Scientist: The target is a Lactobacillaceae protein with a HicB-like antitoxin domain. The site of interest spans strands, loops and a helical surface.

The target sequence is: MVEKKNVLIYPIILHPEDKGYSVEIPDVAGGIWTQGEDMKDAVIMAEDAIGIALADQNEFPEPSELTDIESKTDEIKILVTVDIEEYRRNNPKTIRKNVTVPEYLVKLGKENGINFSQVLTEALKNKLDI

The starting 85-residue minibinder is: QLKNFPFKRFKYLRAFGELVGKEEKLSKEKLLEVMSIIAKKYNIKDVSDEEFLKEFLKSFGKEDFSSDDTLKFYKRDGRPIAFLN

Predicted structure:
């Protein structure tokens, strides 16, 4: 069987507010909350929240069925999808790394406005052929 | 139990976001400090900071919060994203 795409699907609950929605994502990270100015924005914010919570993980929680989610009359239940590999490519995790660089290169780099972190990242990508 | 908390949870989440700024992980001690400030802001009396925090965390699907838990908090375009880790 071919490996499935890394497209995740989760129900979200939109709670109406005076302006827009509060967004509840019950199945991820013990429950995520965010906000959107309208339904489109709420979906975009939900995708970001799911990505933030799951991008560094290899196992993903099971989504609830929409029919199993209790909701009030004014709440809206919808499904959203997240391509988690695409999210990872567009939102790589960064960490601080202390490195040692010859002094003359540091001086020249600073004088020329070089972003050392960006240069290091590109060099690593090239070395790793990614 | 706070009578109006379910109808006000989004207000408390916004107030929470204004107080913590861009912190990524919040300890229980920090959460209690923030909840105390919110309780004063909205004149919430007759509940301990611990009880208020428990009700606030209930809105994230967590009623039990241990000293080893942290709240992860992010802002995107000034809007909060909050969850337990």
């Amino acid at each position: 069987m071919v490996e499935k795409k890394n497209v995740l699907i989760y129900p979200i609950i939109l709670h109406p507010e005076d302006k827009g929605y509060s967004v509840e994502i019950p199945d991820v990270a013990g429950g995520i909350w965010t906000q959107g100015e309208d339904m489109k924005d709420a979906v975009i914010m939900a995708e970001d929240a799911i990505g933030i919570a799951l991008a560094d993980q290899n196992e993903f929680p099971e989504p609830s069925e929409l029919t199993d989610i209790e909701s009030k009359t004014d709440e809206i239940k919808i499904l959203v999808t997240v391509d988690i590999e695409e999210y990872r490519r567009n939102n790589p995790k960064t960490i601080r790394k202390n490195v040692t660089v010859p002094e003359y290169l540091v001086k020249l780099g600073k004088e020329n406005g070089i972003n050392f972190s960006q240069v290091l990242t590109e060099a690593l990508k090239n070395k790793l052929d990614i | 139990q706070l009578k109006n908390f379910p109808f006000k949870r989004f207000k408390y989440l916004r107030a929470f976001g204004e107080l913590v700024g861009k912190e990524e992980k919040l300890s229980k001690e920090k959460l209690l400090e923030v909840m105390s400030i919110i309780a004063k802001k909205y004149n919430i009396k007759d509940v301990s900071d611990e009880e208020f925090l428990k009700e606030f965390l209930k809105s994230f699907g967590k009623e039990d919060f241990s000293s080893d838990d942290t709240l992860k908090f992010y802002k995107r375009d000034g809007r909060p994203i909050a969850f337990l880790n």

Colleague: All structures and binding outcomes here are computed, with no experimental backing. The starting design, our first lead, has no reliably predicted pose.

Scientist: True or false: changing binder arginine 76 to tryptophan favors binding.

Colleague: False; predicted binding weakens. The position is on strand 2, but with neither pose trustworthy, contacts cannot explain why.

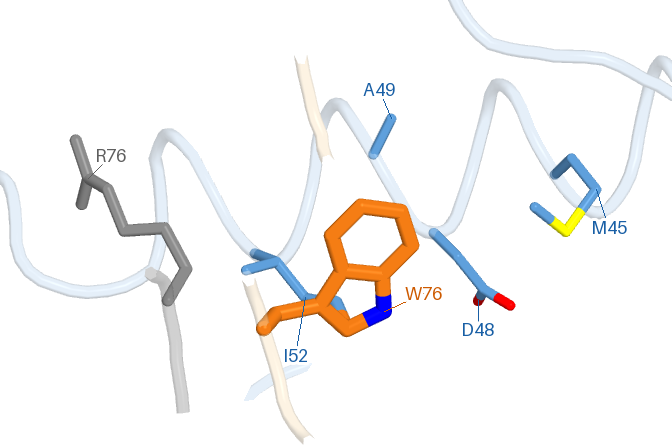
Arginine 76 (gray) to tryptophan (orange) near target Met45, Asp48 and Ile52 (blue), with the old binder overlaid on the new pose. Throughout, dashed lines are the polar contacts of just the one model drawn; some don't hold up in repeat predictions, and the text doesn't count them.

Scientist: What happens with arginine 76 to glutamate plus alanine 82 to phenylalanine, on strand 3?

Colleague: Predicted binding decreases. The placement stays uncertain, and neither change can be singled out.

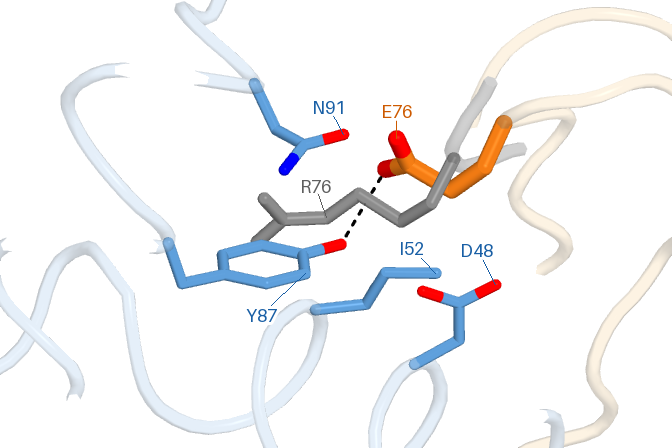
Arginine 76 to glutamate near target Asp48, Ile52, Tyr87 and Asn91, with the old binder overlaid on the new pose.

Scientist: Is a mutant with leucine 13 to histidine on helix 1, arginine 76 to tryptophan and isoleucine 81 to leucine stronger?

Colleague: No, it is predicted to be weaker, again without a dependable pose.

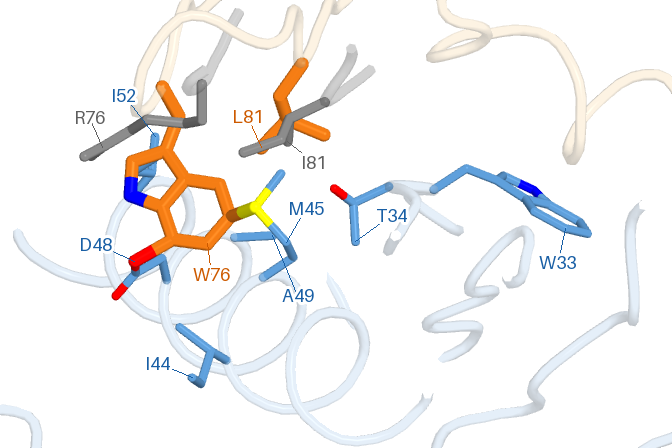
Isoleucine 81 to leucine and arginine 76 to tryptophan near target Trp33, Met45 and Asp48.

Scientist: True or false: alanine 82 to isoleucine favors binding.

Colleague: True, by a large predicted margin, making this the current lead. A defined pose appears, with Ile82 hydrogen bonding to target Trp33, backbone to backbone. Isoleucine's branched side chain favors extended strands, so it may steady strand 3 for pairing.

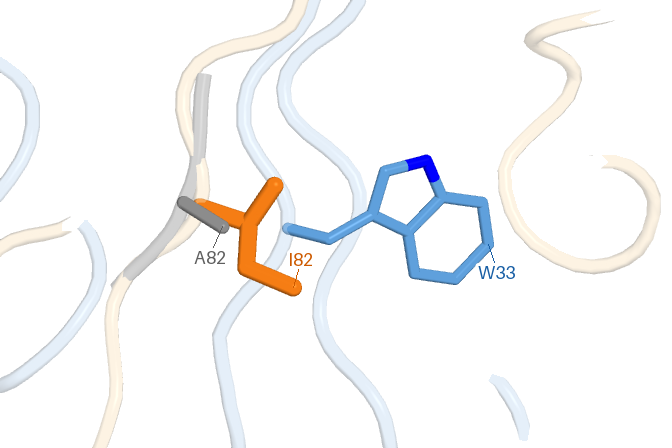
Alanine 82 to isoleucine beside target Trp33.

Scientist: What follows from arginine 9 to histidine, arginine 76 to phenylalanine and isoleucine 82 to tryptophan?

Colleague: Predicted binding falls sharply, and the pose becomes uncertain. In the lead, Arg9 rests against target Trp33 and Arg76 forms a salt bridge with target Asp48. Losing either, or Ile82, could contribute.

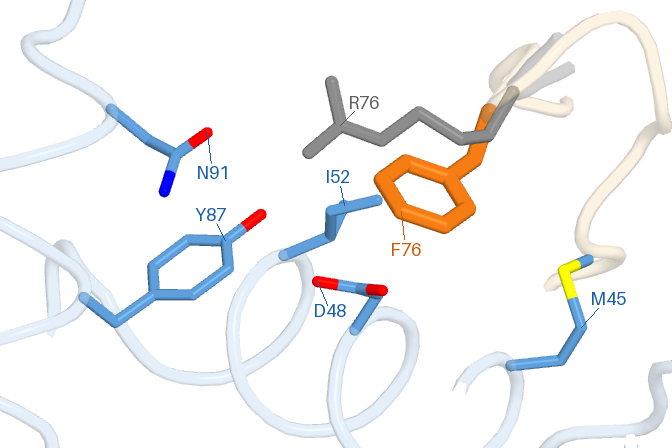
Arginine 76 to phenylalanine near target Met45, Asp48 and Ile52.

Scientist: Does tyrosine 74 to phenylalanine with proline 80 to threonine make a stronger binder?

Colleague: No, a weaker one in the prediction. Either ring at 74, on strand 2, touches target Ile52. Position 80 keeps its backbone hydrogen bond to target Thr34 but stops packing against target Gln35, which binder Arg79 now touches. Proline's shape may matter, though it isn't isolated.

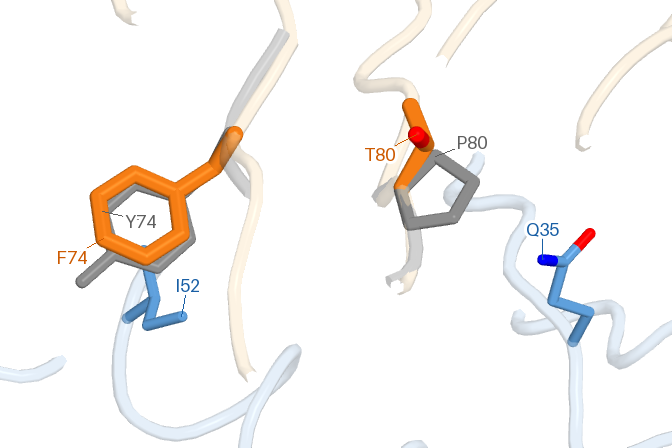
Proline 80 to threonine and tyrosine 74 to phenylalanine near target Gln35 and Ile52.

Scientist: True or false: phenylalanine 60 to lysine, arginine 79 to isoleucine and isoleucine 82 to valine together help.

Colleague: False; modelled binding is far weaker, with no reliable pose. Besides replacing Ile82, this removes the helix 3 ring that touches target Trp33, and the arginine that pairs with target Asp41 and lies against Met45.

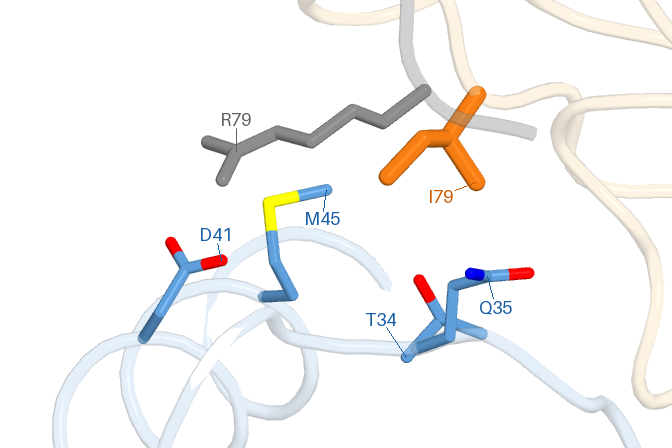
Arginine 79 to isoleucine near target Asp41 and Met45.

Scientist: Suppose we change phenylalanine 10 to tyrosine, lysine 11 to aspartate and arginine 76 to lysine. What happens?

Colleague: Predicted binding increases, and all three carry forward. On helix 1, Tyr10 keeps the old contacts with target Glu17, Tyr21 and Gln35, adding backbone hydrogen bonds with Glu17 and Ser22 and packing against Lys19 and Gly20. Lys11 had no steady partner, whereas Asp11 complements the target's positive Lys19. Lys76 retains the bridge to target Asp48 and hydrogen bonds to Asn91. Together these apparently outweigh lost backbone bonds to target Trp33 and Ala29.

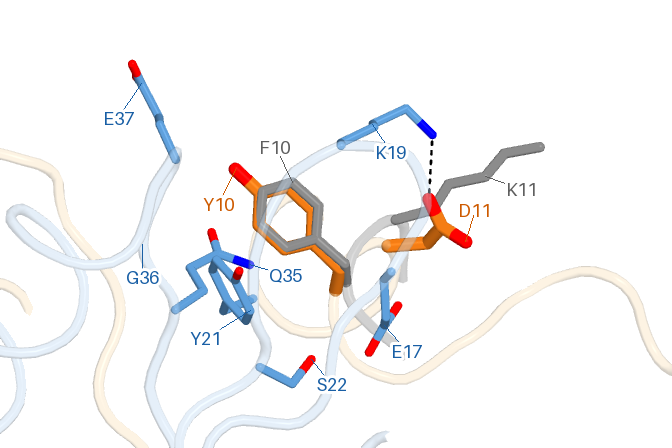
Phenylalanine 10 to tyrosine and lysine 11 to aspartate near target Glu17, Lys19, Tyr21 and Gln35.

Scientist: Is the tyrosine 10 to glutamine mutant stronger than the current lead?

Colleague: No, it is predicted to be equivalent, so Tyr10 stays. Glutamine covers less surface but touches target Glu17 and bonds to the Lys19 backbone. Binder Phe60 regains its backbone bond to target Trp33, perhaps compensating.

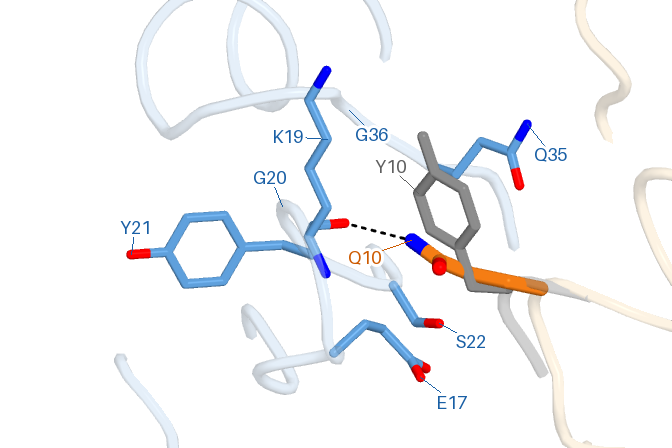
Tyrosine 10 to glutamine near target Glu17, Lys19 and Tyr21.

Scientist: True or false: leucine 13 to tyrosine with phenylalanine 83 to leucine favors binding.

Colleague: False; predicted binding drops steeply. Phe83, on strand 3, sits among the target's hydrophobic Ala29, Ile32, Ile52 and Ala53, and the smaller leucine misses Ile52. Tyr13 adds target Trp33 to its contacts with Thr34 and Gln35, while binder Tyr10 loses its bond to target Glu17. Either change could be responsible.

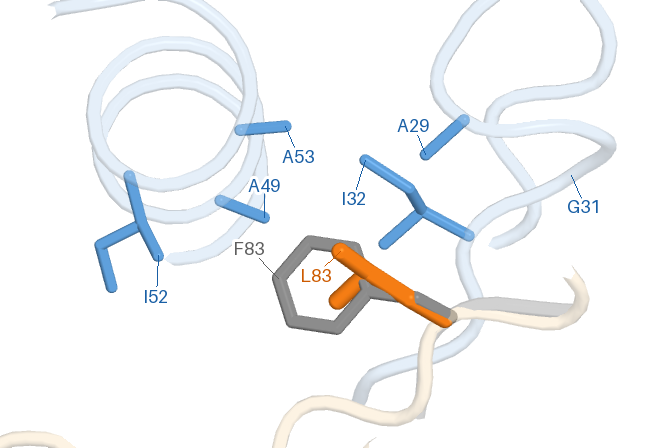
Phenylalanine 83 to leucine among target Ala29, Ile32, Ile52 and Ala53.

Scientist: What does reverting lysine 76 to arginine do?

Colleague: Predicted binding stays put, and Lys76 remains. Both positive side chains pair with target Asp48, while a hydrogen bond moves from target Asn91 to Tyr87. This suggests the earlier gain came from the helix 1 changes.

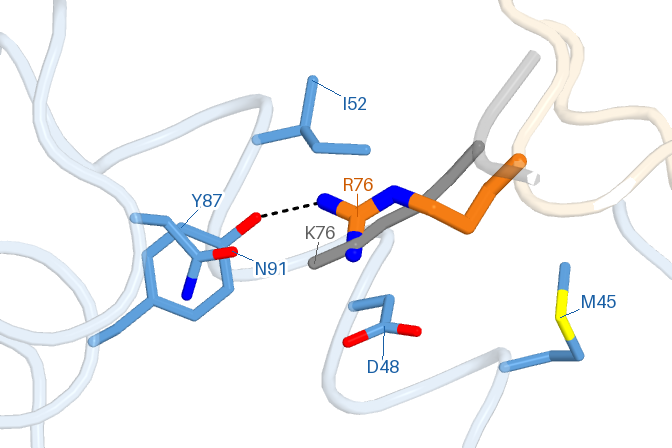
Lysine 76 to arginine near target Asp48, Tyr87 and Asn91.

Scientist: Does reverting isoleucine 82 to alanine give a stronger binder?

Colleague: No, it is predicted to be much weaker. The backbone bond to target Trp33 survives, but the neighbors loosen: Phe83 leaves target Ile52, Leu84 stops packing against target Gly31, and Asn85 loses its backbone bond to target Ala29. Isoleucine seems to hold this whole stretch in place.

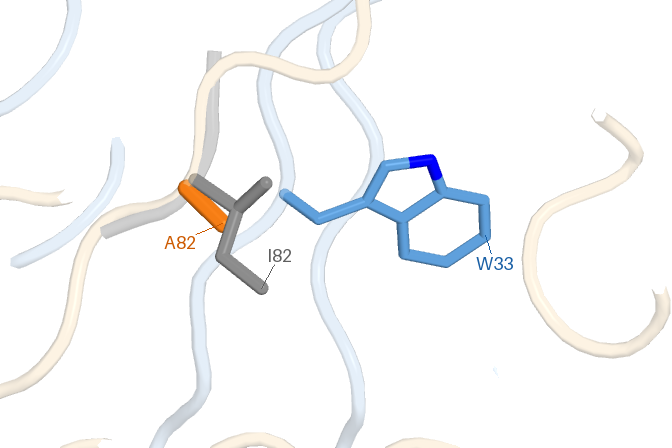
Isoleucine 82 to alanine beside target Trp33.

Scientist: True or false: arginine 14 to histidine, phenylalanine 60 to methionine and isoleucine 82 to tryptophan improve binding.

Colleague: False; computed binding is far weaker. Trp82 keeps the strand pairing, and new backbone bonds reach target Glu17, Trp33 and Gln35. However, Tyr10 no longer packs against target Tyr21, nor Leu13 against target Gln35, so helix 1 may sit less snugly.

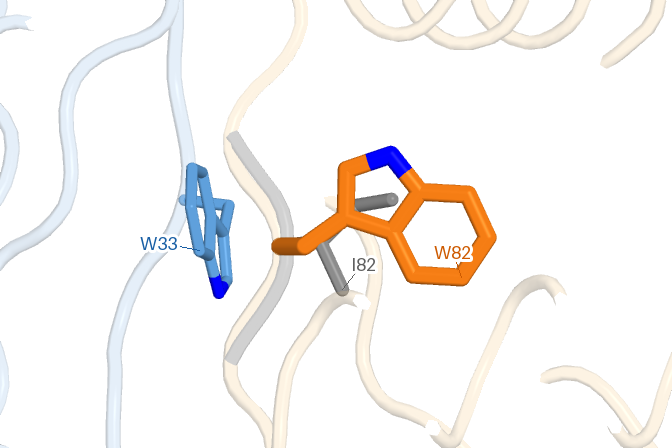
Isoleucine 82 to tryptophan beside target Trp33.

Scientist: What happens with lysine 8 to isoleucine and aspartate 11 to alanine?

Colleague: Predicted binding decreases greatly. Lys8, in a loop, only grazed target Glu17, and neither replacement finds a steady partner. The bridge to target Lys19 disappears, and Tyr10 loses its bond to target Glu17 and packing against Gly20 and Tyr21. Asp11 plausibly anchors this region, although it wasn't changed alone.

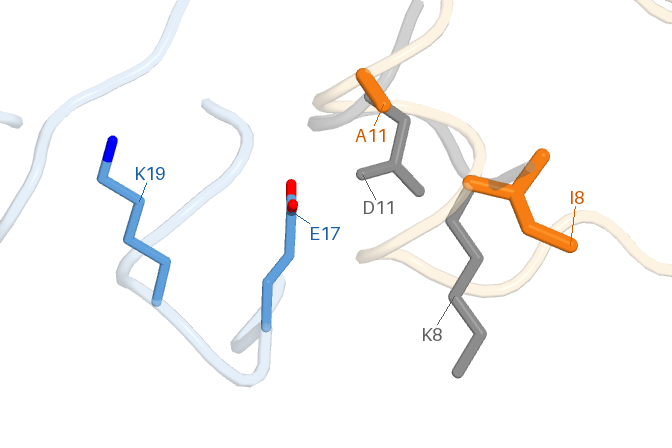
Aspartate 11 to alanine and lysine 8 to isoleucine near target Glu17 and Lys19.

Scientist: Is the mutant with arginine 14 to asparagine and lysine 76 to tyrosine stronger?

Colleague: No, about equal in the prediction, so the lead stands. Position 14 remains at the interface's fringe. Tyr76 gives up the salt bridge and hydrogen bond but lies across target Met45, Asp48 and Ile52, so packing may substitute for charge pairing.

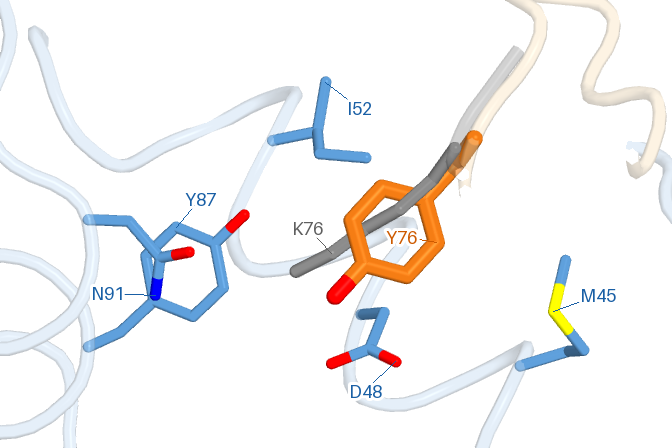
Lysine 76 to tyrosine near target Met45, Asp48 and Ile52.

Scientist: True or false: arginine 14 to glutamine with valine 34 to serine favors binding.

Colleague: True; predicted binding improves, and this becomes the current lead. Arg14 only brushed target Gln35, whereas neutral Gln14 hydrogen bonds to target Lys19, an unsuitable partner for a positive arginine. The gain comes despite binder Asp11 now lying near the target's like-charged Glu17. Binder position 34, on helix 2, has no lasting target contact either way, so its contribution is unclear.

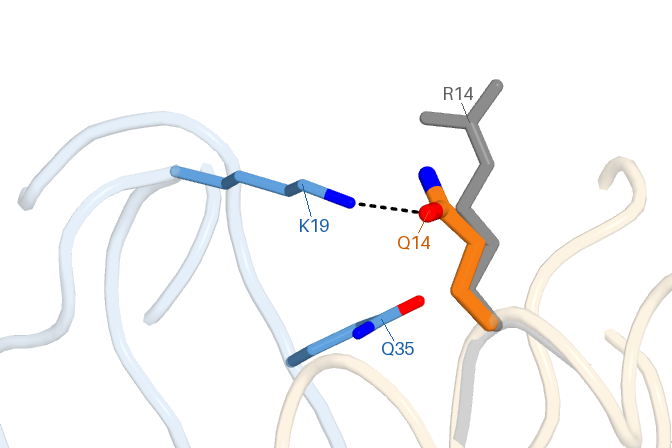
Arginine 14 to glutamine near target Lys19 and Gln35.

Scientist: What happens with isoleucine 82 to phenylalanine and leucine 84 to isoleucine?

Colleague: Predicted binding decreases. Phe82 adds packing against target Trp33, loop position 84 keeps its contacts, and Lys76 gains contacts with target Asp48 and Asn91. But Phe83 loses target Ile52 and Asn85 loses target Ala29. That resembles the Ala82 mutant, hinting at position 82 without proving it.

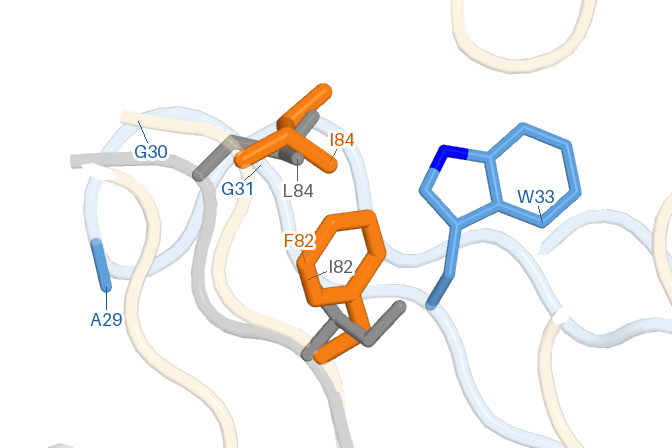
Leucine 84 to isoleucine and isoleucine 82 to phenylalanine near target Ala29, Gly31 and Trp33.

Scientist: Which design is best overall?

Colleague: The one carrying Tyr10, Asp11, Gln14, Ser34, Lys76 and Ile82. It has a confidently modelled interface and is predicted to bind far better than the start.

Its sequence is: QLKNFPFKRYDYLQAFGELVGKEEKLSKEKLLESMSIIAKKYNIKDVSDEEFLKEFLKSFGKEDFSSDDTLKFYKKDGRPIIFLN

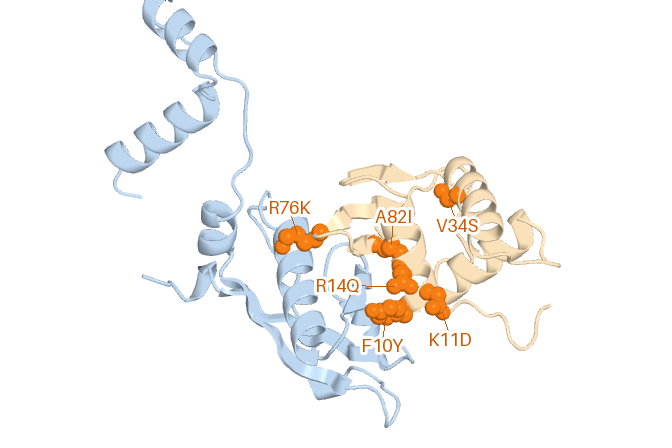
The final complex, with the target pale blue, the binder pale orange and side chains that differ from the start as orange spheres.

Scientist: So what does this target want from a binder?

Colleague: The predictions favor backbone pairing from binder positions 80, 82, 84 and 85 to target Thr34, Trp33, Gly31 and Ala29. Isoleucine at 82 has the clearest support. Around it, hydrophobic Ile81, Phe83 and Tyr74 cover the target's helical surface, and Arg79 and Lys76 meet target Asp41 and Asp48. Position 76 also accepts arginine, and apparently tyrosine.

On helix 1, they favor tyrosine or glutamine at 10, with an acid at 11 and a neutral hydrogen-bonding side chain at 14 facing target Lys19. Binder Arg9, Phe60 and Leu84 pack around target Trp33.

They argue against alanine at 82 and, less certainly because other changes came along, against aromatics there, a smaller side chain at 83, or removing the charges at 11 and 79. An extra local contact appears to be a poor trade when neighboring packing and backbone pairing are lost.